# Nanobody edits against a DUF1993 domain-containing protein

The target was a DUF1993 domain-containing protein from Pseudomonadota.

Target sequence: MTTTISSSVLPAVNNMFATLDNLLLKAAERCEATKVEQSVYLDWRMAPDMFPLATQFRFATEIPARGLCRLAGVDIPTFSDDESSFEELRTRIEKARKIIGDLDAAALDAGPGNDITVPMGPELKVTFAREAFVHEWIMPNLYFHVTAAYLILRRLGLDVGKKDYLIGLARHIEG

Starting nanobody, numbered sequentially along the chain: DVQLQASGGGSVQAGGSLRLSCVASQNLNIFYMLGWYRQVPGSQRERVALISFDGIEYAGSVEGRFTISRDNAKNSIYLQMNNLKPEDSAVYYCRASDSRRYWGQGTQVTVSS

In silico complex, binder last:
Amino acid sequence: MTTTISSSVLPAVNNMFATLDNLLLKAAERCEATKVEQSVYLDWRMAPDMFPLATQFRFATEIPARGLCRLAGVDIPTFSDDESSFEELRTRIEKARKIIGDLDAAALDAGPGNDITVPMGPELKVTFAREAFVHEWIMPNLYFHVTAAYLILRRLGLDVGKKDYLIGLARHIEG
Amino acid sequence: DVQLQASGGGSVQAGGSLRLSCVASQNLNIFYMLGWYRQVPGSQRERVALISFDGIEYAGSVEGRFTISRDNAKNSIYLQMNNLKPEDSAVYYCRASDSRRYWGQGTQVTVSS
């Protein structure tokens, strides 16, 4: 079965963005109910050398959005580094939704054409074929950072489970 | 508790070069974004160059002349400034961010015509 980026990858990214929204809404409700500042959550790291919760949300949104822009051959968006609340992170998700929603499906679906190069530093560039870029860069980063955000929140005691991660599961349940 | 120590500023004639350095007290790999900003008296700090996980960005006024780089082994960020102009005169600040934002104390660059 052959699928296109616009018909498969883009909906998968949007589905995970919905998961991120759900997590942020639930985290905000818990902070309000428990009278705990959101920065306590946002600063939390699963390990000393891992990114804090805020950065997990940032990468979960921007890496797929920038990756899809690279595939479509349009300007690579920049994102802020100053979010200090769950609502500001939700605004970041909305920015990412608008960016990917405005992409031209034909440009996304161009097929094996130009390779995709990601500059990871002035002396480090990684080059992928388009299909490899999706399967080895975009999707792994998306799921890694969404999962990391989920796990940090779960570790902090948020009442979330696998159904909250698999946000669309309910519409597939029979009975 | 993140400390950033910037250095390498100085006075130089227009057309000259300088290399700024910034040493972090922590491993660079834990930061979301690293970069350099500059400020002239009476103005807001302006972005000069940024490194993120999947991108490098320069202000239009310095693109082609400045190069940002990092050395993870030395916990250091650099700004190579070539073909300097009088309008590049400013205090340069290194910046690192994760859930919070951190600034170095700055290093003065003065370019005389």
């Amino acid at each position: 079965m052959t699928t296109t980026i616009s018909s498969s990858v883009l909906p998968a990214v949007n589905n995970m963005f919905a998961t991120l929204d759900n997590l942020l809404l639930k985290a905000a409700e818990r902070c309000e109910a428990t009278k705990v500042e959101q920065s306590v959550y946002l600063d939390w790291r699963m390990a000393p050398d891992m990114f804090p919760l805020a950065t997990q949300f940032r990468f979960a949104t921007e890496i797929p959005a920038r990756g899809l822009c690279r595939l479509a051959g349009v300007d690579i968006p920049t994102f802020s580094d100053d979010e200090s609340s769950f609502e500001e992170l939700r605004t970041r998700i909305e920015k990412a939704r608008k960016i990917i929603g405005d992409l031209d499906a034909a440009a996304l679906d161009a097929g094996p054409g130009n390779d995709i190069t990601v500059p990871m530093g002035p002396e480090l560039k990684v080059t992928f074929a388009r299909e490899a870029f999706v399967h080895e860069w975009i999707m792994p980063n998306l799921y890694f950072h969404v999962t990391a955000a989920y796990l940090i929140l779960r570790r902090l005691g948020l009442d979330v489970g696998k159904k909250d991660y698999l946000i669309g599961l309910a519409r597939h349940i029979e009975g | 508790d993140v400390q950033l120590q910037a250095s390498g500023g100085g006075s130089v004639q227009a057309g000259g070069s300088l290399r700024l350095s910034c040493v972090a007290s922590q491993n660079l790999n834990i930061f979301y974004m690293l970069g350099w900003y500059r400020q002239v008296p009476g103005s807001q700090r302006e972005r000069v160059a940024l490194i993120s996980f999947d991108g490098i960005e320069y202000a239009g006024s310095v693109e082609g002349r400045f190069t940002i780089s990092r050395d993870n082994a030395k916990n250091s960020i650099y700004l190579q400034m070539n073909n300097l102009k009088p309008e590049d005169s400013a205090v340069y600040y290194c910046r690192a961010s994760d859930s919070r934002r951190y600034w170095g104390q700055g290093t003065q660059v003065t370019v005389s015509s």

All structures and binding effects here are model predictions, and experiments might show otherwise.

## Ser99Thr

The CDR3 edit Ser99Thr was predicted to bind far worse than the starting design, which served as the template. Ser99 had hydrogen-bonded to the target's Asp43 and packed against both Asp43 and Pro52, whereas the mutant could not be placed reliably on the target. Threonine keeps the hydroxyl but adds a methyl group, so the site may have had no room for a branch.

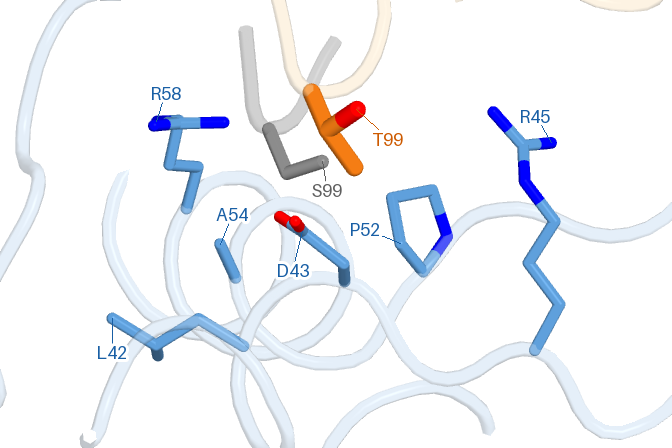
Ser99Thr, with the old side chain in gray, the new one in orange and target residues, including Asp43 and Pro52, in blue. Dashes in these pictures mark polar contacts in a single prediction; a bond that most other predictions lack is treated as absent in the text.

## Ser99Val

At the same position, Ser99Val was predicted to be strongly deleterious, and serine stayed. No dependable binding mode emerged. Valine is branched like threonine and also lacks a hydroxyl to offer the target's Asp43. Together, the two mutants suggested that this position needed a small, unbranched side chain.

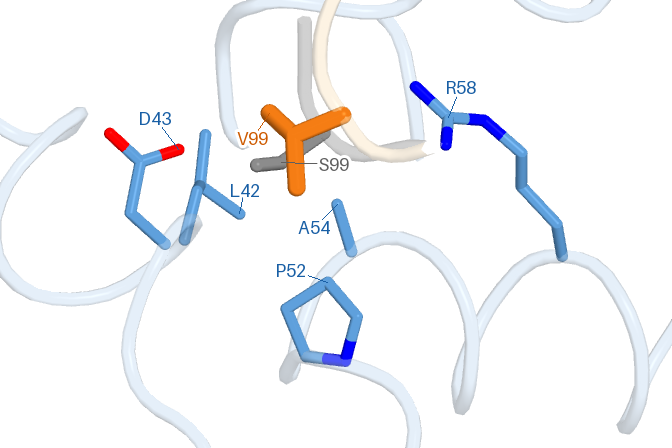
Ser99Val with target residues Leu42, Asp43, Pro52, Ala54 and Arg58.

## Met33Val

Met33Val, in CDR1, was predicted to destabilize the complex greatly and was dropped. Met33 had rested against the target's Asp81, and the mutant's orientation on the target was uncertain. A short, branched valine may have failed to reach the surface that the long, flexible methionine covered.

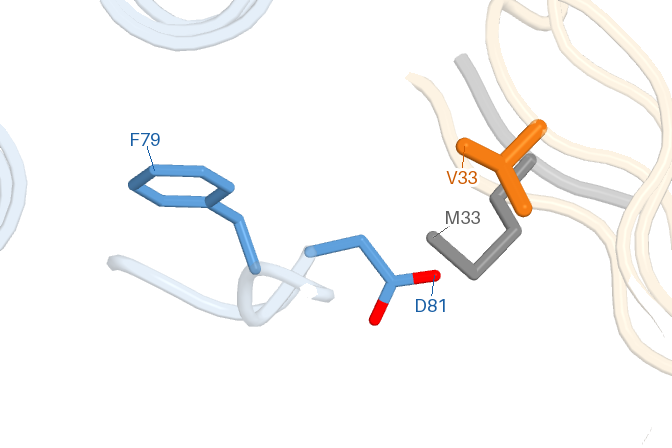
Met33Val with target residues Phe79 and Asp81.

## Phe31Val

The CDR1 mutant Phe31Val was predicted to bind much worse than the template. Phe31 had only grazed the target's Phe51, and the mutant gave no trustworthy complex, so the contacts did not explain a loss this large. The ring, which was retained, may have helped to shape the binder's own loop.

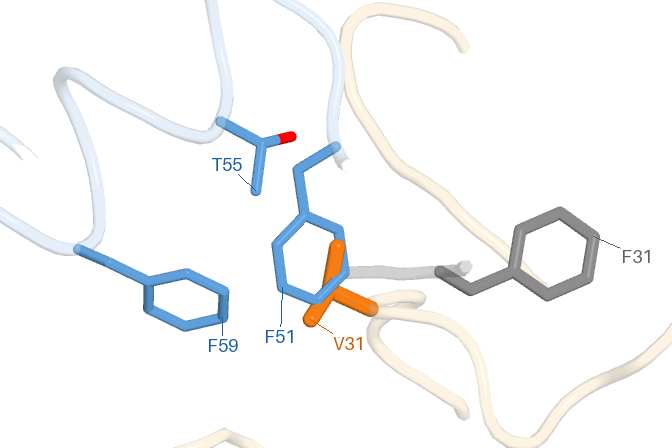
Phe31Val laid onto the template's pose, with target residues Phe51, Thr55 and Phe59.

## Asn29Arg

Asn29Arg, also in CDR1, was predicted to be neutral and was not carried forward. Asparagine and arginine alike made only glancing contact with the target's Phe51. The position apparently lay at the rim of the interface, where a long, charged side chain could fit without finding a useful partner.

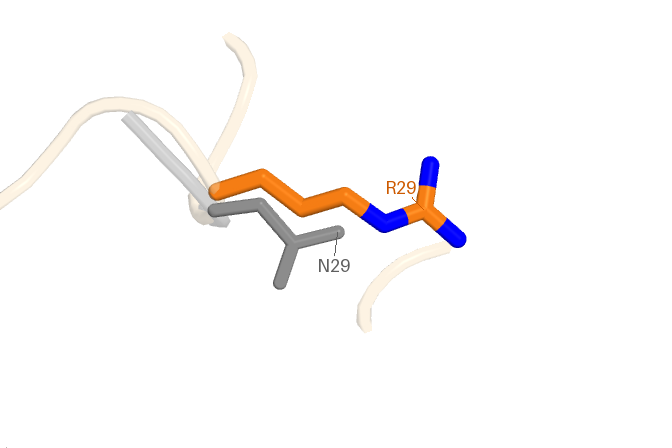
Asn29Arg, with no target residue near enough to be drawn.

## Ser97Asn

In CDR3, Ser97Asn was predicted to be very harmful, leaving the template unchanged. Ser97 had sat against the target's Asp81 and hydrogen-bonded to it, while the mutant had no well-defined placement. Asparagine can also donate hydrogen bonds, but its larger amide probably did not suit a spacing that fitted the short serine.

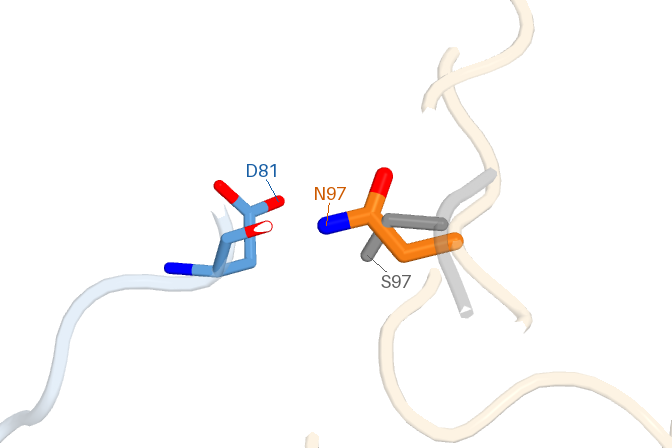
Ser97Asn superimposed on the template's pose, with the target's Asp81.

## Phe53Leu

The CDR2 edit Phe53Leu was predicted to be harmless but no improvement, so phenylalanine stayed. Phe53 had packed into a hydrophobic patch formed by the target's Phe59, Ile63 and Trp137, of which leucine reached only Phe59.

Neighbouring binder residues may have compensated: Ser52 now packed on Phe59, and Asp54 touched Ile63 and hydrogen-bonded to Trp137. Meanwhile, the binder's Asp54, Ile56 and Glu57 lost their packing against the target's Arg66, Pro122 and Thr78, respectively.

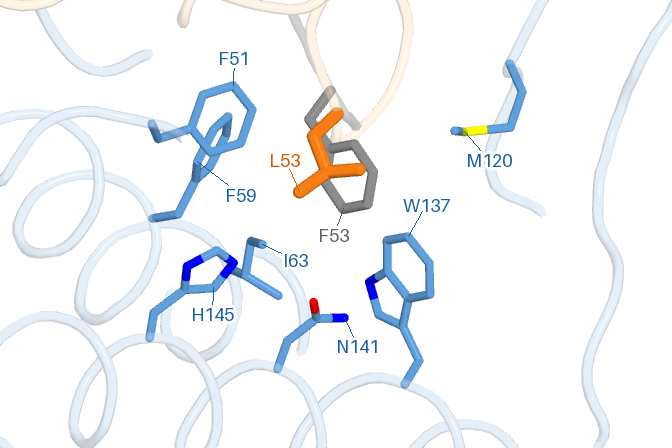
Phe53Leu with target residues including Phe59, Ile63, Met120 and Trp137.

## Phe53Lys

With Phe53Lys, the nanobody was predicted to bind far worse, and the edit was discarded. No convincing complex was obtained. Unlike leucine, lysine would bring a charge to the target's Phe59, Ile63 and Trp137, and stripping water from that charge in such nonpolar surroundings was a likely cost.

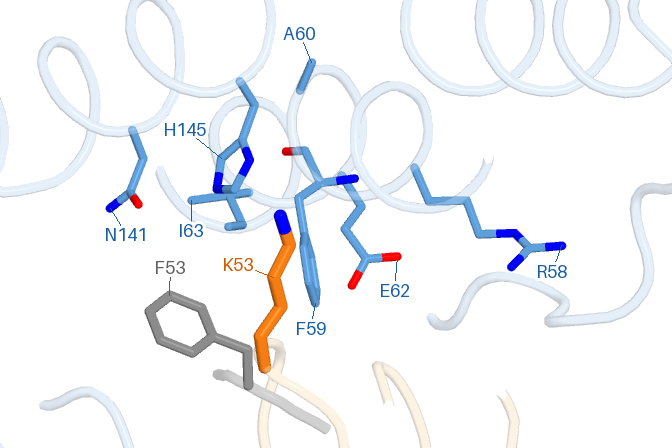
Phe53Lys laid onto the template's pose, with target residues including Phe59, Glu62 and Ile63.

## Phe31Tyr

Phe31Tyr was predicted to destabilize the complex severely and was not kept. Adding just a hydroxyl to this CDR1 ring left the binder without a reliable placement. The faint contact of Phe31 with the target's Phe51 again offered no explanation, although the valine and tyrosine results together hinted at a need for a large, wholly nonpolar side chain.

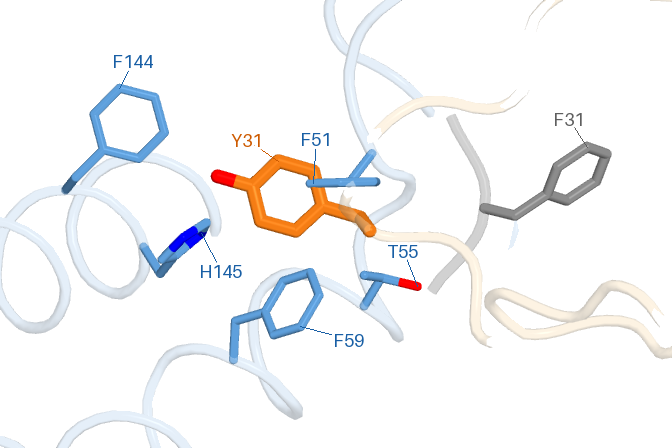
Phe31Tyr overlaid on the template's pose, with target residues including Phe51, Phe59 and Phe144.

## Ile56Leu

Ile56Leu, in CDR2, was predicted to be beneficial, and this mutant became the template. Ile56 had packed on Gly121 and Pro122 in a target loop, and leucine kept the contact with Pro122. Nearby, the binder's Ser52 gained a hydrogen bond to the target's Arg66, while Asp54 stopped packing on that arginine but kept its salt bridge.

Leucine is the same size as isoleucine but branches farther from the backbone. The gain may therefore have come from a small resettling of CDR2 that allowed the new hydrogen bond.

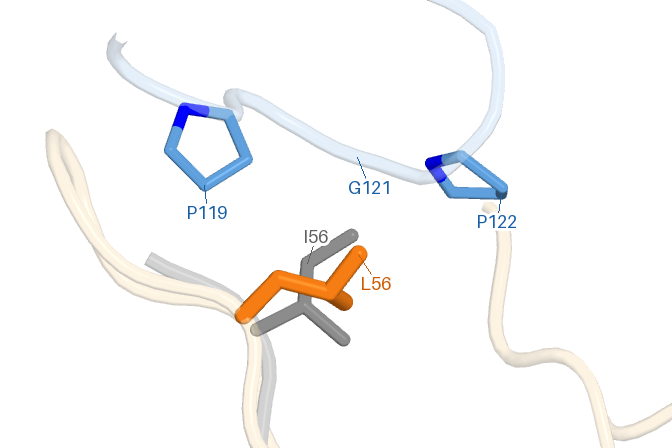
Ile56Leu with target residues Pro119, Gly121 and Pro122.

## Ile30Leu

Adding Ile30Leu in CDR1 was predicted to stabilize the complex, and the template carried both leucines from then on. Ile30 had only brushed the target's Arg45, Pro48, Asp49 and Phe51, whereas Leu30 packed against the loop residue Asp49. In CDR3, Arg101 gained packing on the target's Asp81, and Asp98 lost its packing on Pro52. Moving the branch outward plausibly brought the side chain's bulk closer to the target loop, turning loose contact into a snugger fit.

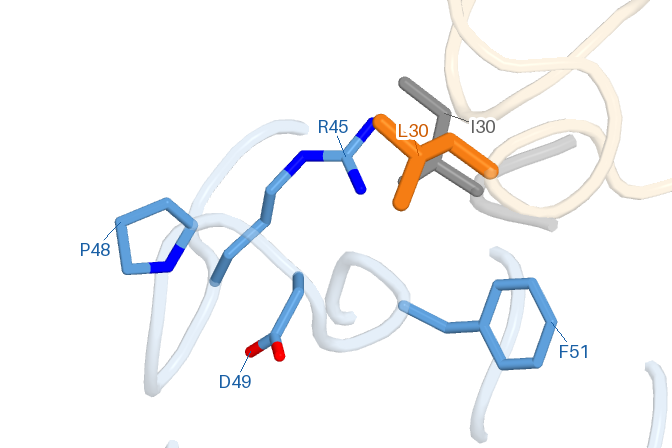
Ile30Leu with target residues Arg45, Pro48, Asp49 and Phe51.

## Asp54Trp

The CDR2 edit Asp54Trp was predicted to be highly deleterious and was rejected. Asp54 had formed salt bridges with the target's Arg66 and Arg70, plus a backbone hydrogen bond to Arg70, though it also lay near the like-charged Glu62. The mutant could not be positioned with confidence. Losing the salt bridges and adding a bulky ring probably outweighed any relief from that repulsion.

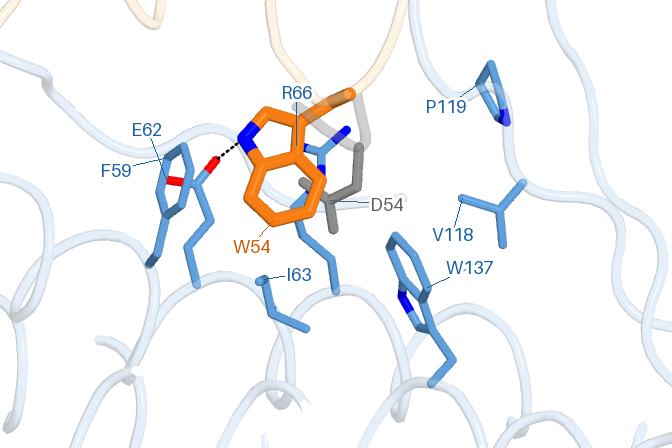
Asp54Trp with target residues including Glu62, Ile63, Arg66 and Trp137.

## Phe53Leu alongside Leu30 and Leu56

On the updated template, Phe53Leu was again predicted to be neutral and was not adopted. Here Phe53 had packed on the target's Phe59, Ile63, Met120 and Trp137, and leucine retained Phe59 and Trp137. The binder also lost hydrogen bonds from Ser52 to Arg66 and from Glu57 to Thr78, along with packing of Leu56 on Pro119. The contacts did not explain why these losses cost so little, though leucine may have preserved the essential hydrophobic cover.

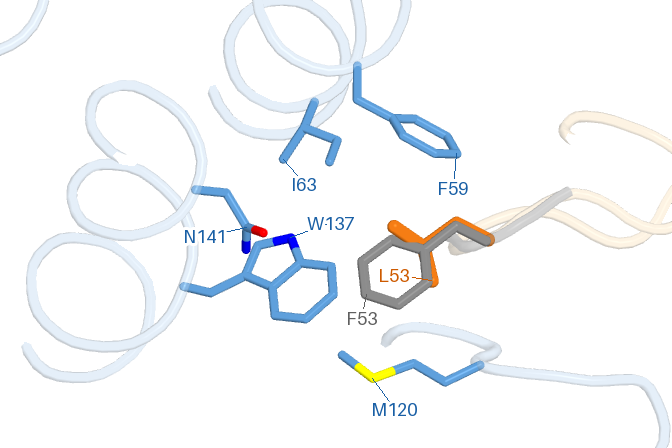
Phe53Leu with target residues Phe59, Ile63, Met120, Trp137 and Asn141.

## Phe53Pro

The Phe53Pro mutant was predicted to bind much worse, so the template stood. Proline touched only the target's Phe59. The binder's Ser52 and Glu57 lost their hydrogen bonds to Arg66 and Thr78, and Arg101 lost its packing on Asp81, although Asp98 gained a backbone hydrogen bond to the target's Thr55. Since leucine had shed similar contacts harmlessly, proline's short reach and constrained backbone were the likelier causes.

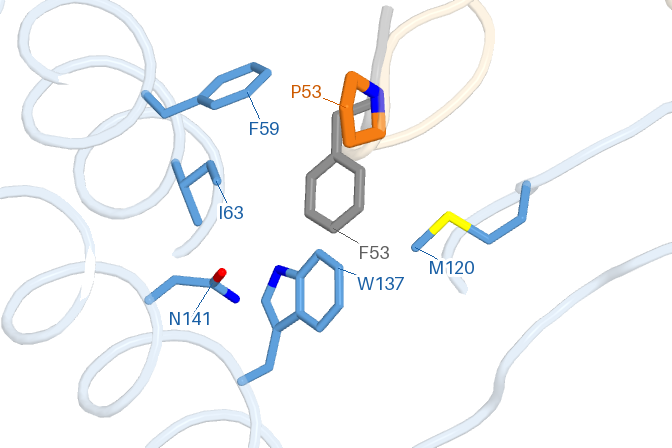
Phe53Pro with target residues including Phe59, Ile63 and Trp137.

## Asp54Glu

Asp54Glu was predicted to be very harmful, and aspartate was retained. Glutamate kept the salt bridges to the target's Arg66 and Arg70 and added packing on Arg66, Val118 and Trp137, but lacked the backbone hydrogen bond to Arg70. Elsewhere in CDR2, Ser52 lost its hydrogen bond to Arg66, and Phe53 and Leu56 lost their packing on the target's Met120 and Pro119. Charge alone seemed insufficient, as the extra methylene may have pushed the loop out of position.

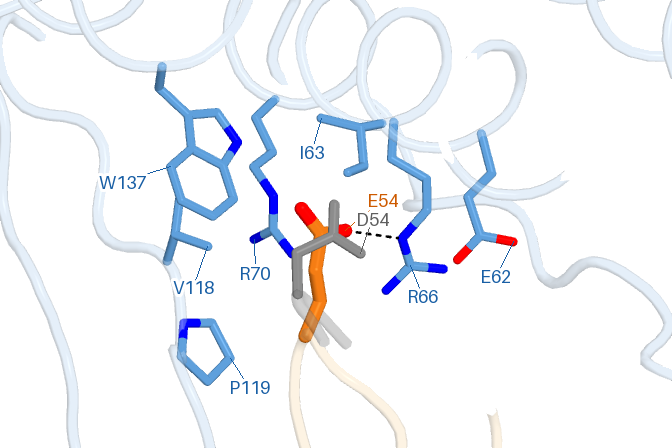
Asp54Glu with target residues including Arg66, Arg70, Val118 and Trp137.

## Arg100Phe

Arg100Phe, in CDR3, was predicted to destabilize the complex greatly and was left out. Arg100 had formed a salt bridge with Asp43 on a target helix, and the mutant's binding mode was unresolved. An uncharged ring cannot replace that pairing, which likely accounted for the loss.

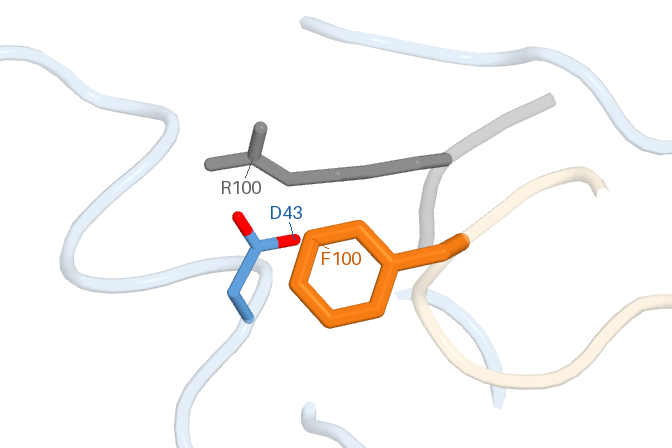
Arg100Phe with the target's Asp43.

## The resulting design

The best design combined Ile30Leu and Ile56Leu. It was predicted to bind far better than the starting nanobody, with moderate confidence in the modelled interface.

Final sequence: DVQLQASGGGSVQAGGSLRLSCVASQNLNLFYMLGWYRQVPGSQRERVALISFDGLEYAGSVEGRFTISRDNAKNSIYLQMNNLKPEDSAVYYCRASDSRRYWGQGTQVTVSS

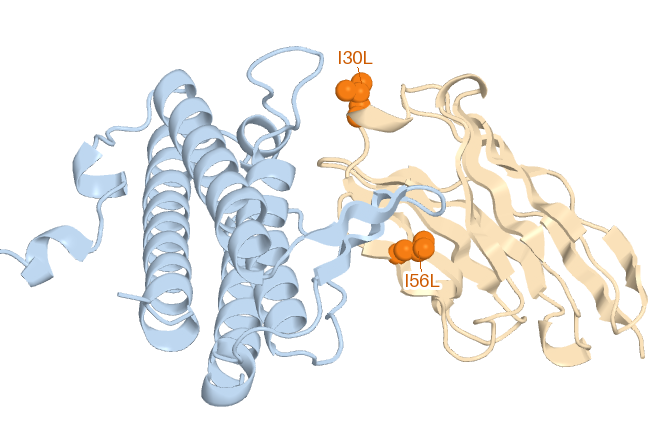
The whole final complex, with the target in pale blue, the binder in pale orange and the side chains that differ from the start as orange spheres.

## What the target wanted from a binder

In CDR3, the predictions favored small hydroxyl side chains and complementary charges. Ser99 and Arg100 engaged the target's Asp43, and Ser97 engaged Asp81. Arg95 and Asp98, which were never edited, formed salt bridges with the target's Asp81 and Arg45.

In CDR2, they favored phenylalanine or leucine at position 53 for the patch around the target's Phe59, the short acidic Asp54 for Arg66 and Arg70, and Leu56 against Pro122. In CDR1, they favored Leu30 against the target's Asp49, with Phe31 and Met33 preserved. The unedited Tyr32 packed broadly and hydrogen-bonded to the target's Glu62 and Arg92.

The predictions argued against enlarging Ser97 or Ser99, placing lysine or proline at 53, lengthening Asp54, replacing Asp54 or Arg100 with an aromatic ring, and using valine at 31 or 33 or tyrosine at 31. Even conservative edits were often costly, and the predicted gains came from reshaping hydrophobic side chains beside target loops without changing their size.